Designing a minibinder for a Liquidambar formosana pectinesterase inhibitor domain

The target is a pectinesterase inhibitor domain-containing protein from Liquidambar formosana, or possibly one domain of it.

Target sequence: MKSLMSLTTIFLLISQFSVLADDNLIEKTCKQTPFYDLCVATLQNDSRSTSGNVPALGGIMVDAVAVKATELLHHIQELLKGTTDPKVKRSLKECASIYHAVRDADVPQATQAFAFGNYKFAEQAMNDAANEADTCQSKFVRSPLTVSNKNEHDLATVAASIAKFLL

Starting binder, 89 residues: SDKKKAILQLAKNIQYSLIKEYYRNAAASGEDPDDEKLRKKFKKKFKKKLGEKLNELLKELEEKFDDDDLEFFEELKERYVDDDDDDDD

This is the structural model for those sequences.
Amino acid sequence: MKSLMSLTTIFLLISQFSVLADDNLIEKTCKQTPFYDLCVATLQNDSRSTSGNVPALGGIMVDAVAVKATELLHHIQELLKGTTDPKVKRSLKECASIYHAVRDADVPQATQAFAFGNYKFAEQAMNDAANEADTCQSKFVRSPLTVSNKNEHDLATVAASIAKFLL
Amino acid sequence: SDKKKAILQLAKNIQYSLIKEYYRNAAASGEDPDDEKLRKKFKKKFKKKLGEKLNELLKELEEKFDDDDLEFFEELKERYVDDDDDDDD
Repeated sequence: MKSLMSLTTIFLLISQFSVLADDNLIEKTCKQTPFYDLCVATLQNDSRSTSGNVPALGGIMVDAVAVKATELLHHIQELLKGTTDPKVKRSLKECASIYHAVRDADVPQATQAFAFGNYKFAEQAMNDAANEADTCQSKFVRSPLTVSNKNEHDLATVAASIAKFLL
Repeated sequence: SDKKKAILQLAKNIQYSLIKEYYRNAAASGEDPDDEKLRKKFKKKFKKKLGEKLNELLKELEEKFDDDDLEFFEELKERYVDDDDDDDD
């Protein structure tokens, strides 16, 4: 029961404290966003959230925006295969260009901005990504992307809110 | 250094702005952003506009940065504007 078992017990207690601190930080950060439940669920499902700092949580949210943009681009290509209405086809192609801009410009800008501590530029990029999701949605009378566009908008808005909190 | 990170961020933000403009124009016109002729036209315009905007940024920064920082910016500008850049993905 001497020093070795004491060190193991101390290590286990430190590990439990770190987990509790991470959950508290996630909740405190997500309260600063308009989409609390989405924010918490996204961060809790990412093992990197155990880092325990707010800029890292912002970067994780930006990564979620990037993953969703890639999923949207894939989904748009699948829809294009089955779409014969010329108006819907044109709108889907416009959305593909929109989500290319999110993935190739907005996401890298925000990722770098969070890493460099230039949070104003992260906020700007993620607000633009949220607006791009709304722009894609507006291209349809009856959108086949409504749920996905809203999810991307909300994720980007969370990332922008985290950046704003860091200002 | 923090100054070099700020310079790099500002230069890259200009690049991202030009990339966004390309995709927004393609979206507005219904053009395919993967079309090779459109991408070639963009690459020519991109290098010219990037050079112009980086020169404008340099003028704004001259009073805030010393000679070493400005030298770094000039090296960065040459890398992004010169003909040896196949890294515009």

The target's site is mostly helical. It includes two aromatic residues, Phe116 and Phe121, a stretch of small side chains at Ala101, Ala105 and Pro108, and acidic residues such as Asp104, Asp106, Asp128 and Glu132. The binder lies against it by its first helix.

All structures and binding outcomes here are computed predictions, not laboratory measurements. Each variant makes substitutions in the working design, meaning the best binder so far, and is compared with it.

Variant 1. What is the predicted binding outcome of Y16S with Y23E?

Result: A large reduction. On the first helix, binder Tyr16 rests against target Ala105, Pro108 and Gln109, while binder Tyr23 meets target His100 and Ala101 and hydrogen-bonds to Asp104. The variant cannot be placed reliably. Losing both rings and bringing a negative charge near Asp104 are plausible causes, though their shares are unknown. The starting design stays.

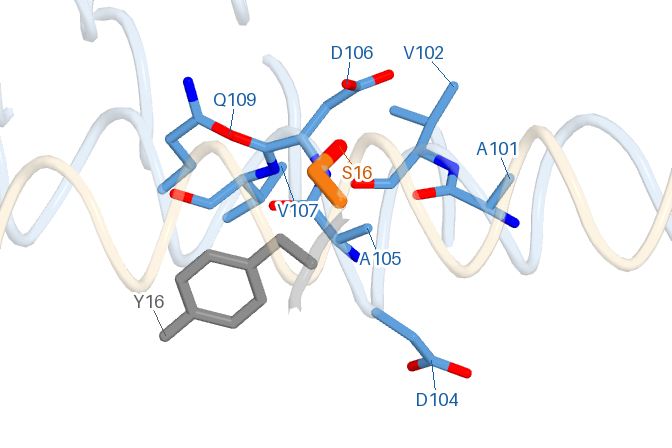
Y16S is overlaid on the earlier pose, with the old side chain gray, the new one orange and target residues, including Ala105 and Gln109, blue. Here and below, any dashes link polar atoms that lie close in one sampled model; the text follows the consensus of the predictions, so the two can differ.

Variant 2. Which label fits Y23L: beneficial, detrimental or neutral?

Result: Strongly detrimental to predicted binding. This substitution alone leaves no dependable complex. Leucine is hydrophobic, but it probably cannot replace the flat ring against target His100 and Ala101, and it has no hydroxyl for Asp104. The binder keeps Tyr23.

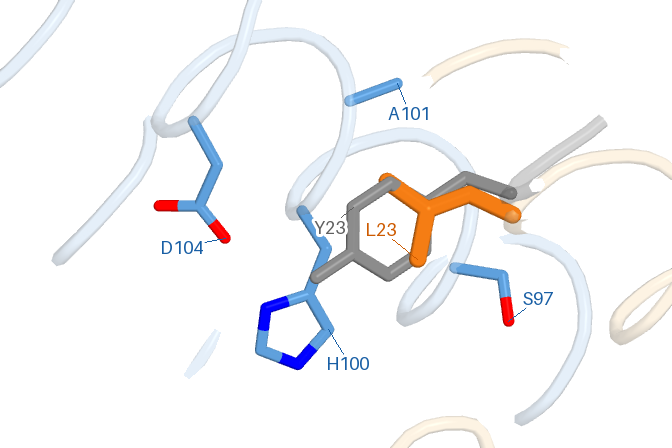
Y23L is shown beside target Ser97, His100, Ala101 and Asp104.

Variant 3. Can K5Q with E74L be expected to out-bind the working design?

Result: No, it falls short. Binder Lys5, early in the first helix, leans on target Phe116, whereas glutamine finds no lasting contact. Binder Gln9 also loses target Ala113 and Asn118, and binder Asn13 loses target Gln109. Position 74, in the binder's third helix, has no steady partner before or after. Position 5 is therefore the likelier cause, but neither substitution is isolated, and neither is kept.

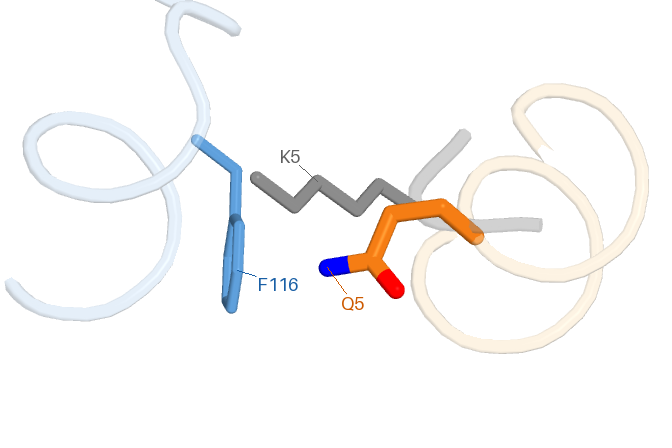
K5Q is shown next to target Phe116.

Variant 4. Does Q9M with Y23L compromise predicted binding?

Result: Yes, severely. Binder Gln9 normally sits among target Gln112, Ala113, Asn118 and Phe121, but this variant has no trustworthy placement. Since Y23L does comparable damage alone, little can be learned about methionine. Both substitutions are dropped.

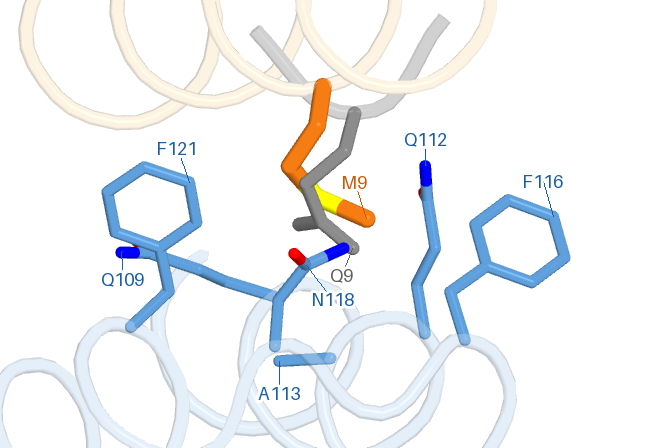
Q9M is shown among target Gln112, Ala113, Asn118 and Phe121.

Variant 5. What is the verdict on K20L with Y23G?

Result: Unfavourable, with far weaker predicted binding. Binder Lys20 lies on target Ala105 and forms salt bridges to Asp106 and Asp128, which leucine cannot make. Glycine removes the ring at binder position 23 and may loosen the helix. Either change could explain why no clear complex emerges, and the pair is discarded.

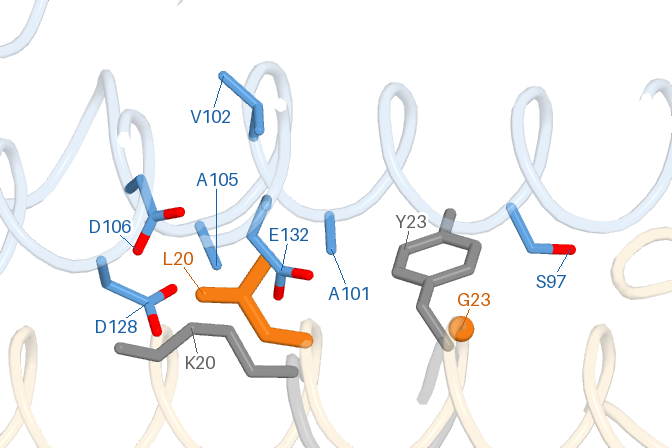
K20L and Y23G are overlaid on the earlier pose near target Ala101, Ala105, Asp106 and Asp128.

Variant 6. What happens to predicted binding with K12Q and A27G?

Result: No meaningful shift. At binder position 12, lysine's contact with target Gln112 fades to a graze. Binder Ala27 sits against target Glu94, while glycine only brushes Arg90, Glu94 and Ser97. Neither original contact seems essential, but with no gain the working design is unchanged.

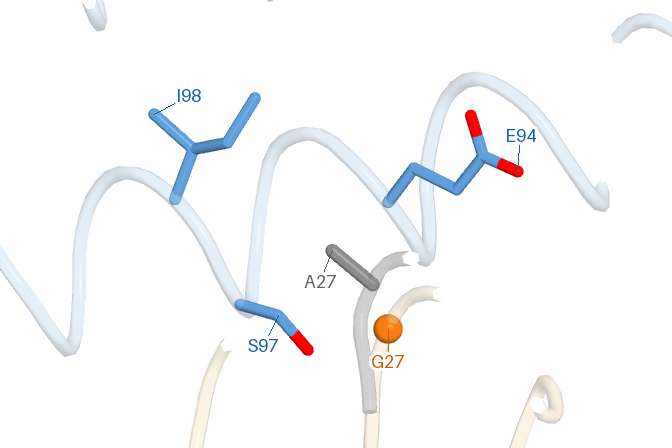
A27G is shown near target Glu94, Ser97 and Ile98.

Variant 7. Is Y23K with E31N predicted to be beneficial, detrimental or neutral?

Result: Detrimental, by a wide margin. Binder Glu31 lies in a loop with no stable target contact, so suspicion falls on replacing the tyrosine that meets target His100, Ala101 and Asp104. The variant's position is too uncertain to assign new contacts, and it is set aside.

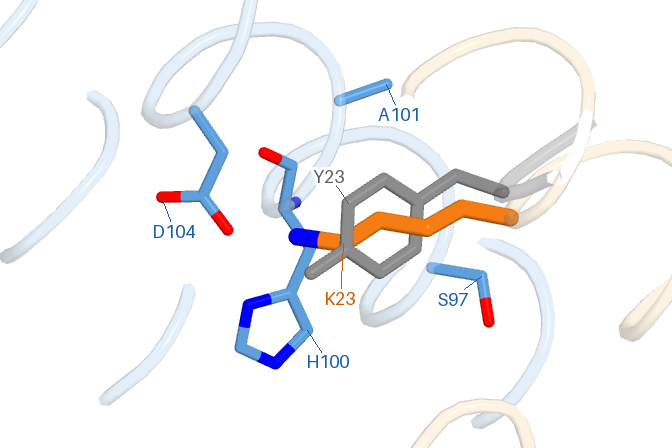
Y23K is overlaid on the earlier pose beside target His100, Ala101 and Asp104.

Variant 8. Can K5I with E31Q beat the working design in predicted binding?

Result: No, it does worse. Binder Ile5 fails to hold target Phe116, and binder Gln31 merely skims target Ser97. Binder Gln9 and Asn13 lose the same contacts as in variant 3. The repetition suggests that lysine's long, positively charged side chain suits the aromatic ring and steadies this end of the helix. Neither substitution is retained.

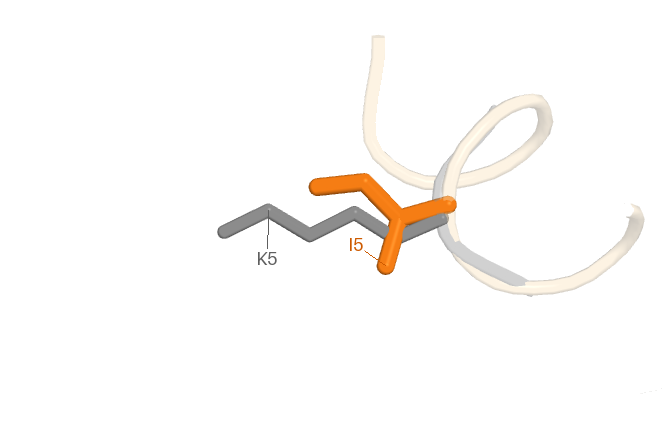
K5I is shown with the old binder laid onto the new pose and no target residue near enough to draw.

Variant 9. Does Q9N with P33N weaken modelled binding?

Result: Yes, greatly, and no reliable arrangement is found. Asparagine is one carbon shorter than binder Gln9 and may miss target Ala113, Asn118 and Phe121. Binder Pro33 only grazes target Ser97 and His100, but could stiffen its loop. The two effects cannot be separated, and both substitutions are dropped.

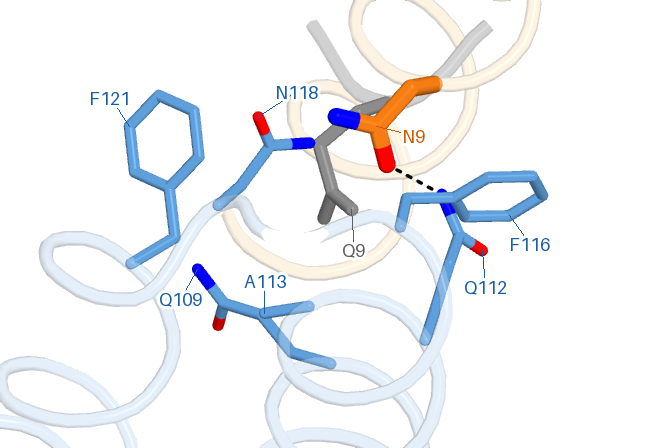
Q9N is shown among target Gln112, Ala113, Phe116, Asn118 and Phe121.

Variant 10. What is the verdict on Y23F?

Result: Unfavourable, with weaker predicted binding. Phenylalanine keeps target His100 and Ala101 and adds Ser97, but loses Asp104 and its hydrogen bond. Target Gln109 gains a hydrogen bond from binder Lys20 while parting from binder Asn13. The penalty is milder than with leucine, suggesting that ring and hydroxyl each contribute. Tyrosine stays.

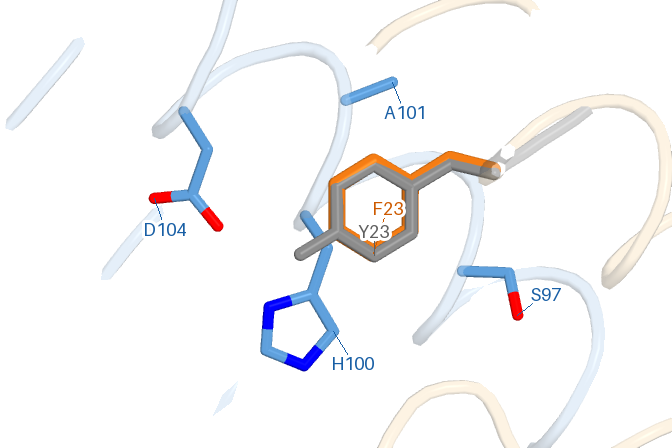
Y23F is shown against target Ser97, His100, Ala101 and Asp104.

Variant 11. What is the predicted binding outcome of Y23K alone?

Result: A large reduction. Lysine could in principle pair with target Asp104, yet no convincing complex appears. Complementary charge seems a poor exchange for a ring against target His100 and Ala101. This substitution is enough to account for variant 7, and the starting design remains in place.

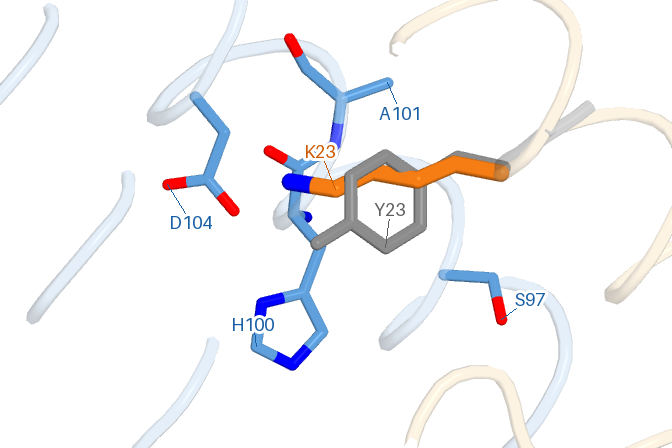
The single substitution Y23K is overlaid on the earlier pose near target Ser97, His100, Ala101 and Asp104.

Variant 12. Which label fits L8E with Y16W: beneficial, detrimental or neutral?

Result: Beneficial to predicted binding. Binder Glu8 lies against target Phe116, as leucine does. Binder Trp16 retains target Ala105, Pro108 and Gln109 and also reaches Gln112, although binder Ile19 loses target Ala105. The larger ring plausibly covers these small residues better, but it cannot be credited apart from L8E. Both enter the working design.

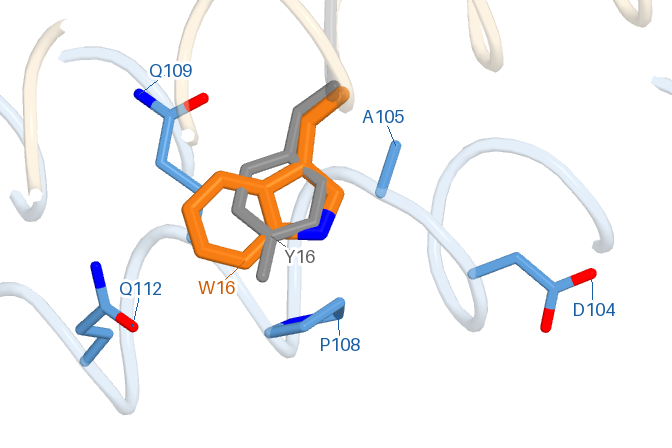
Y16W is shown against target Ala105, Pro108, Gln109 and Gln112.

Variant 13. Can Q9N with A26K be expected to out-bind the new working design?

Result: No, it roughly ties. Binder residue 9 trades target Ala113, Asn118 and Phe121 for Gln112 and Phe116, while binder residue 26 still just brushes target Ser97. Binder Tyr23 loses target Asp104, and binder Leu10 loses target Phe121. In possible compensation, binder Ile19 meets target Asp104, and binder Lys20 and the Ser29 backbone hydrogen-bond to target Gln109 and Arg90, respectively. Q9N is thus tolerable in this setting, so its shorter reach cannot be a general explanation for variant 9. The pair is not adopted.

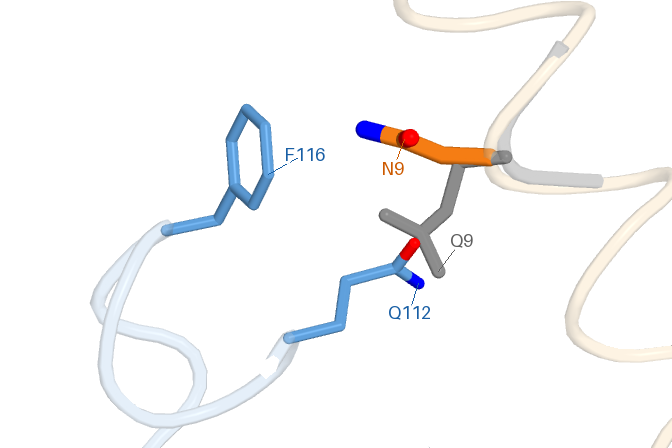
Q9N is shown near target Gln112 and Phe116, with the old binder laid onto the new pose.

Variant 14. Does A27G with S29N compromise predicted binding?

Result: No, it is an improvement. Late in the binder's first helix, Gly27 gives up alanine's firmer contact with target Glu94 and only skims Glu94 and Ser97. Binder residue 29 has no steady partner in either form. The contacts do not explain the gain. A27G also appears in the neutral variant 6, so S29N or the changed background may matter. Both substitutions are carried forward.

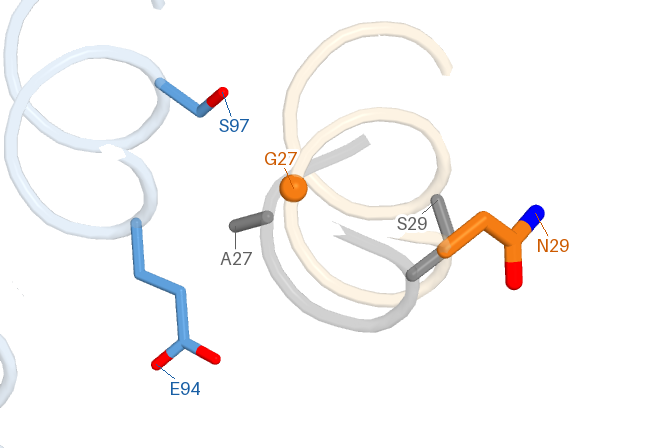
A27G and S29N are shown with target Glu94 and Ser97.

Variant 15. What is the verdict on R24Q?

Result: Unfavourable, as modelled binding weakens. Binder Arg24 forms salt bridges to target Asp128 and Glu132, whereas neutral glutamine scarcely reaches Glu132. Binder Lys20 picks up a bridge to that glutamate, apparently too little to replace a second positive charge at this acidic patch. Arginine stays.

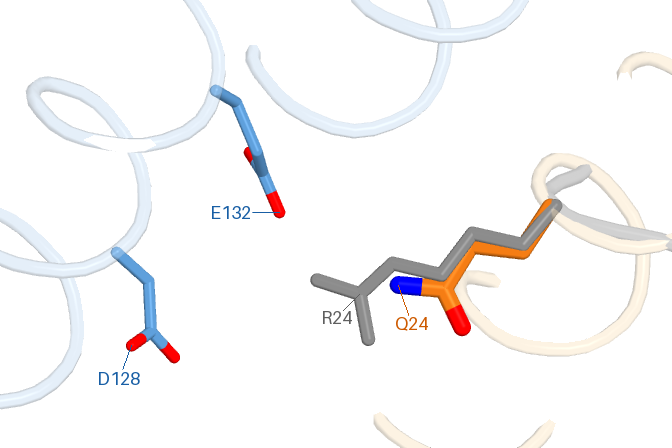
R24Q is shown facing target Asp128 and Glu132.

Variant 16. What is the predicted binding outcome of A6L?

Result: An improvement. Early in the first helix, binder Ala6 grazes target Asn118, and leucine extends that light contact to Phe121. Extra hydrophobic surface near the ring may help, though such faint contacts make this a tentative explanation. The substitution is kept.

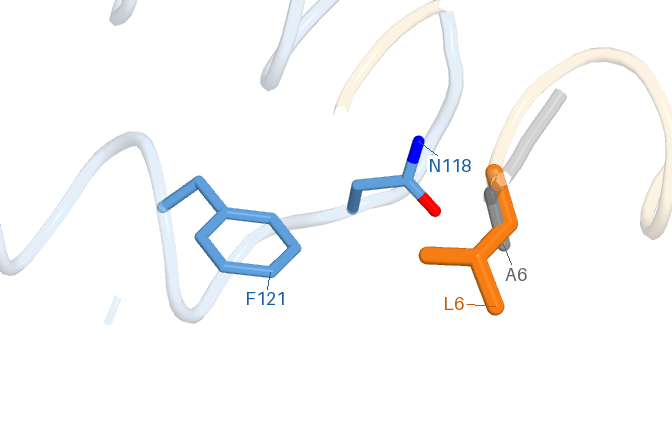
A6L is shown near target Asn118 and Phe121.

The best design overall combines A6L, L8E, Y16W, A27G and S29N. It is predicted to bind far better than the start, with a confidently modelled interface.

Final sequence: SDKKKLIEQLAKNIQWSLIKEYYRNAGANGEDPDDEKLRKKFKKKFKKKLGEKLNELLKELEEKFDDDDLEFFEELKERYVDDDDDDDD

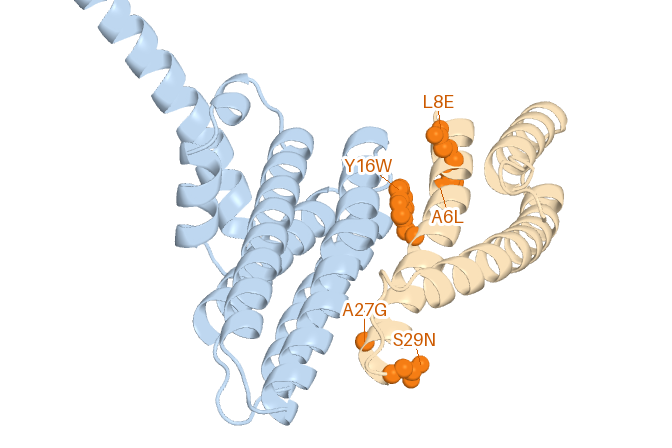
The final complex shows the target in pale blue and the binder in pale orange, with side chains that differ from the start as orange spheres.

For this target, the predictions favor a binder helix with two aromatic residues. Tyrosine at position 23 covers target His100 and Ala101 and hydrogen-bonds to Asp104. Tryptophan at 16, favored together with Glu8, spans target Ala105, Pro108, Gln109 and Gln112. Beside them, positive side chains meet the target's acidic patch, with direct support for binder Arg24 and mainly structural support for Lys20.

Near target Phe116 and Phe121, the favored binder has lysine at 5 and leucines at 6 and 10, with Gln9 hydrogen-bonding to the backbone of target Ala113. At the helix's other end, binder Gly27 and Asn29 are favored as a pair, flanking Ala28, whose backbone hydrogen-bonds to target Arg90. The predictions argue against neutralizing binder Arg24, probably against replacing Lys5, and most strongly against giving up the aromatic ring at position 23.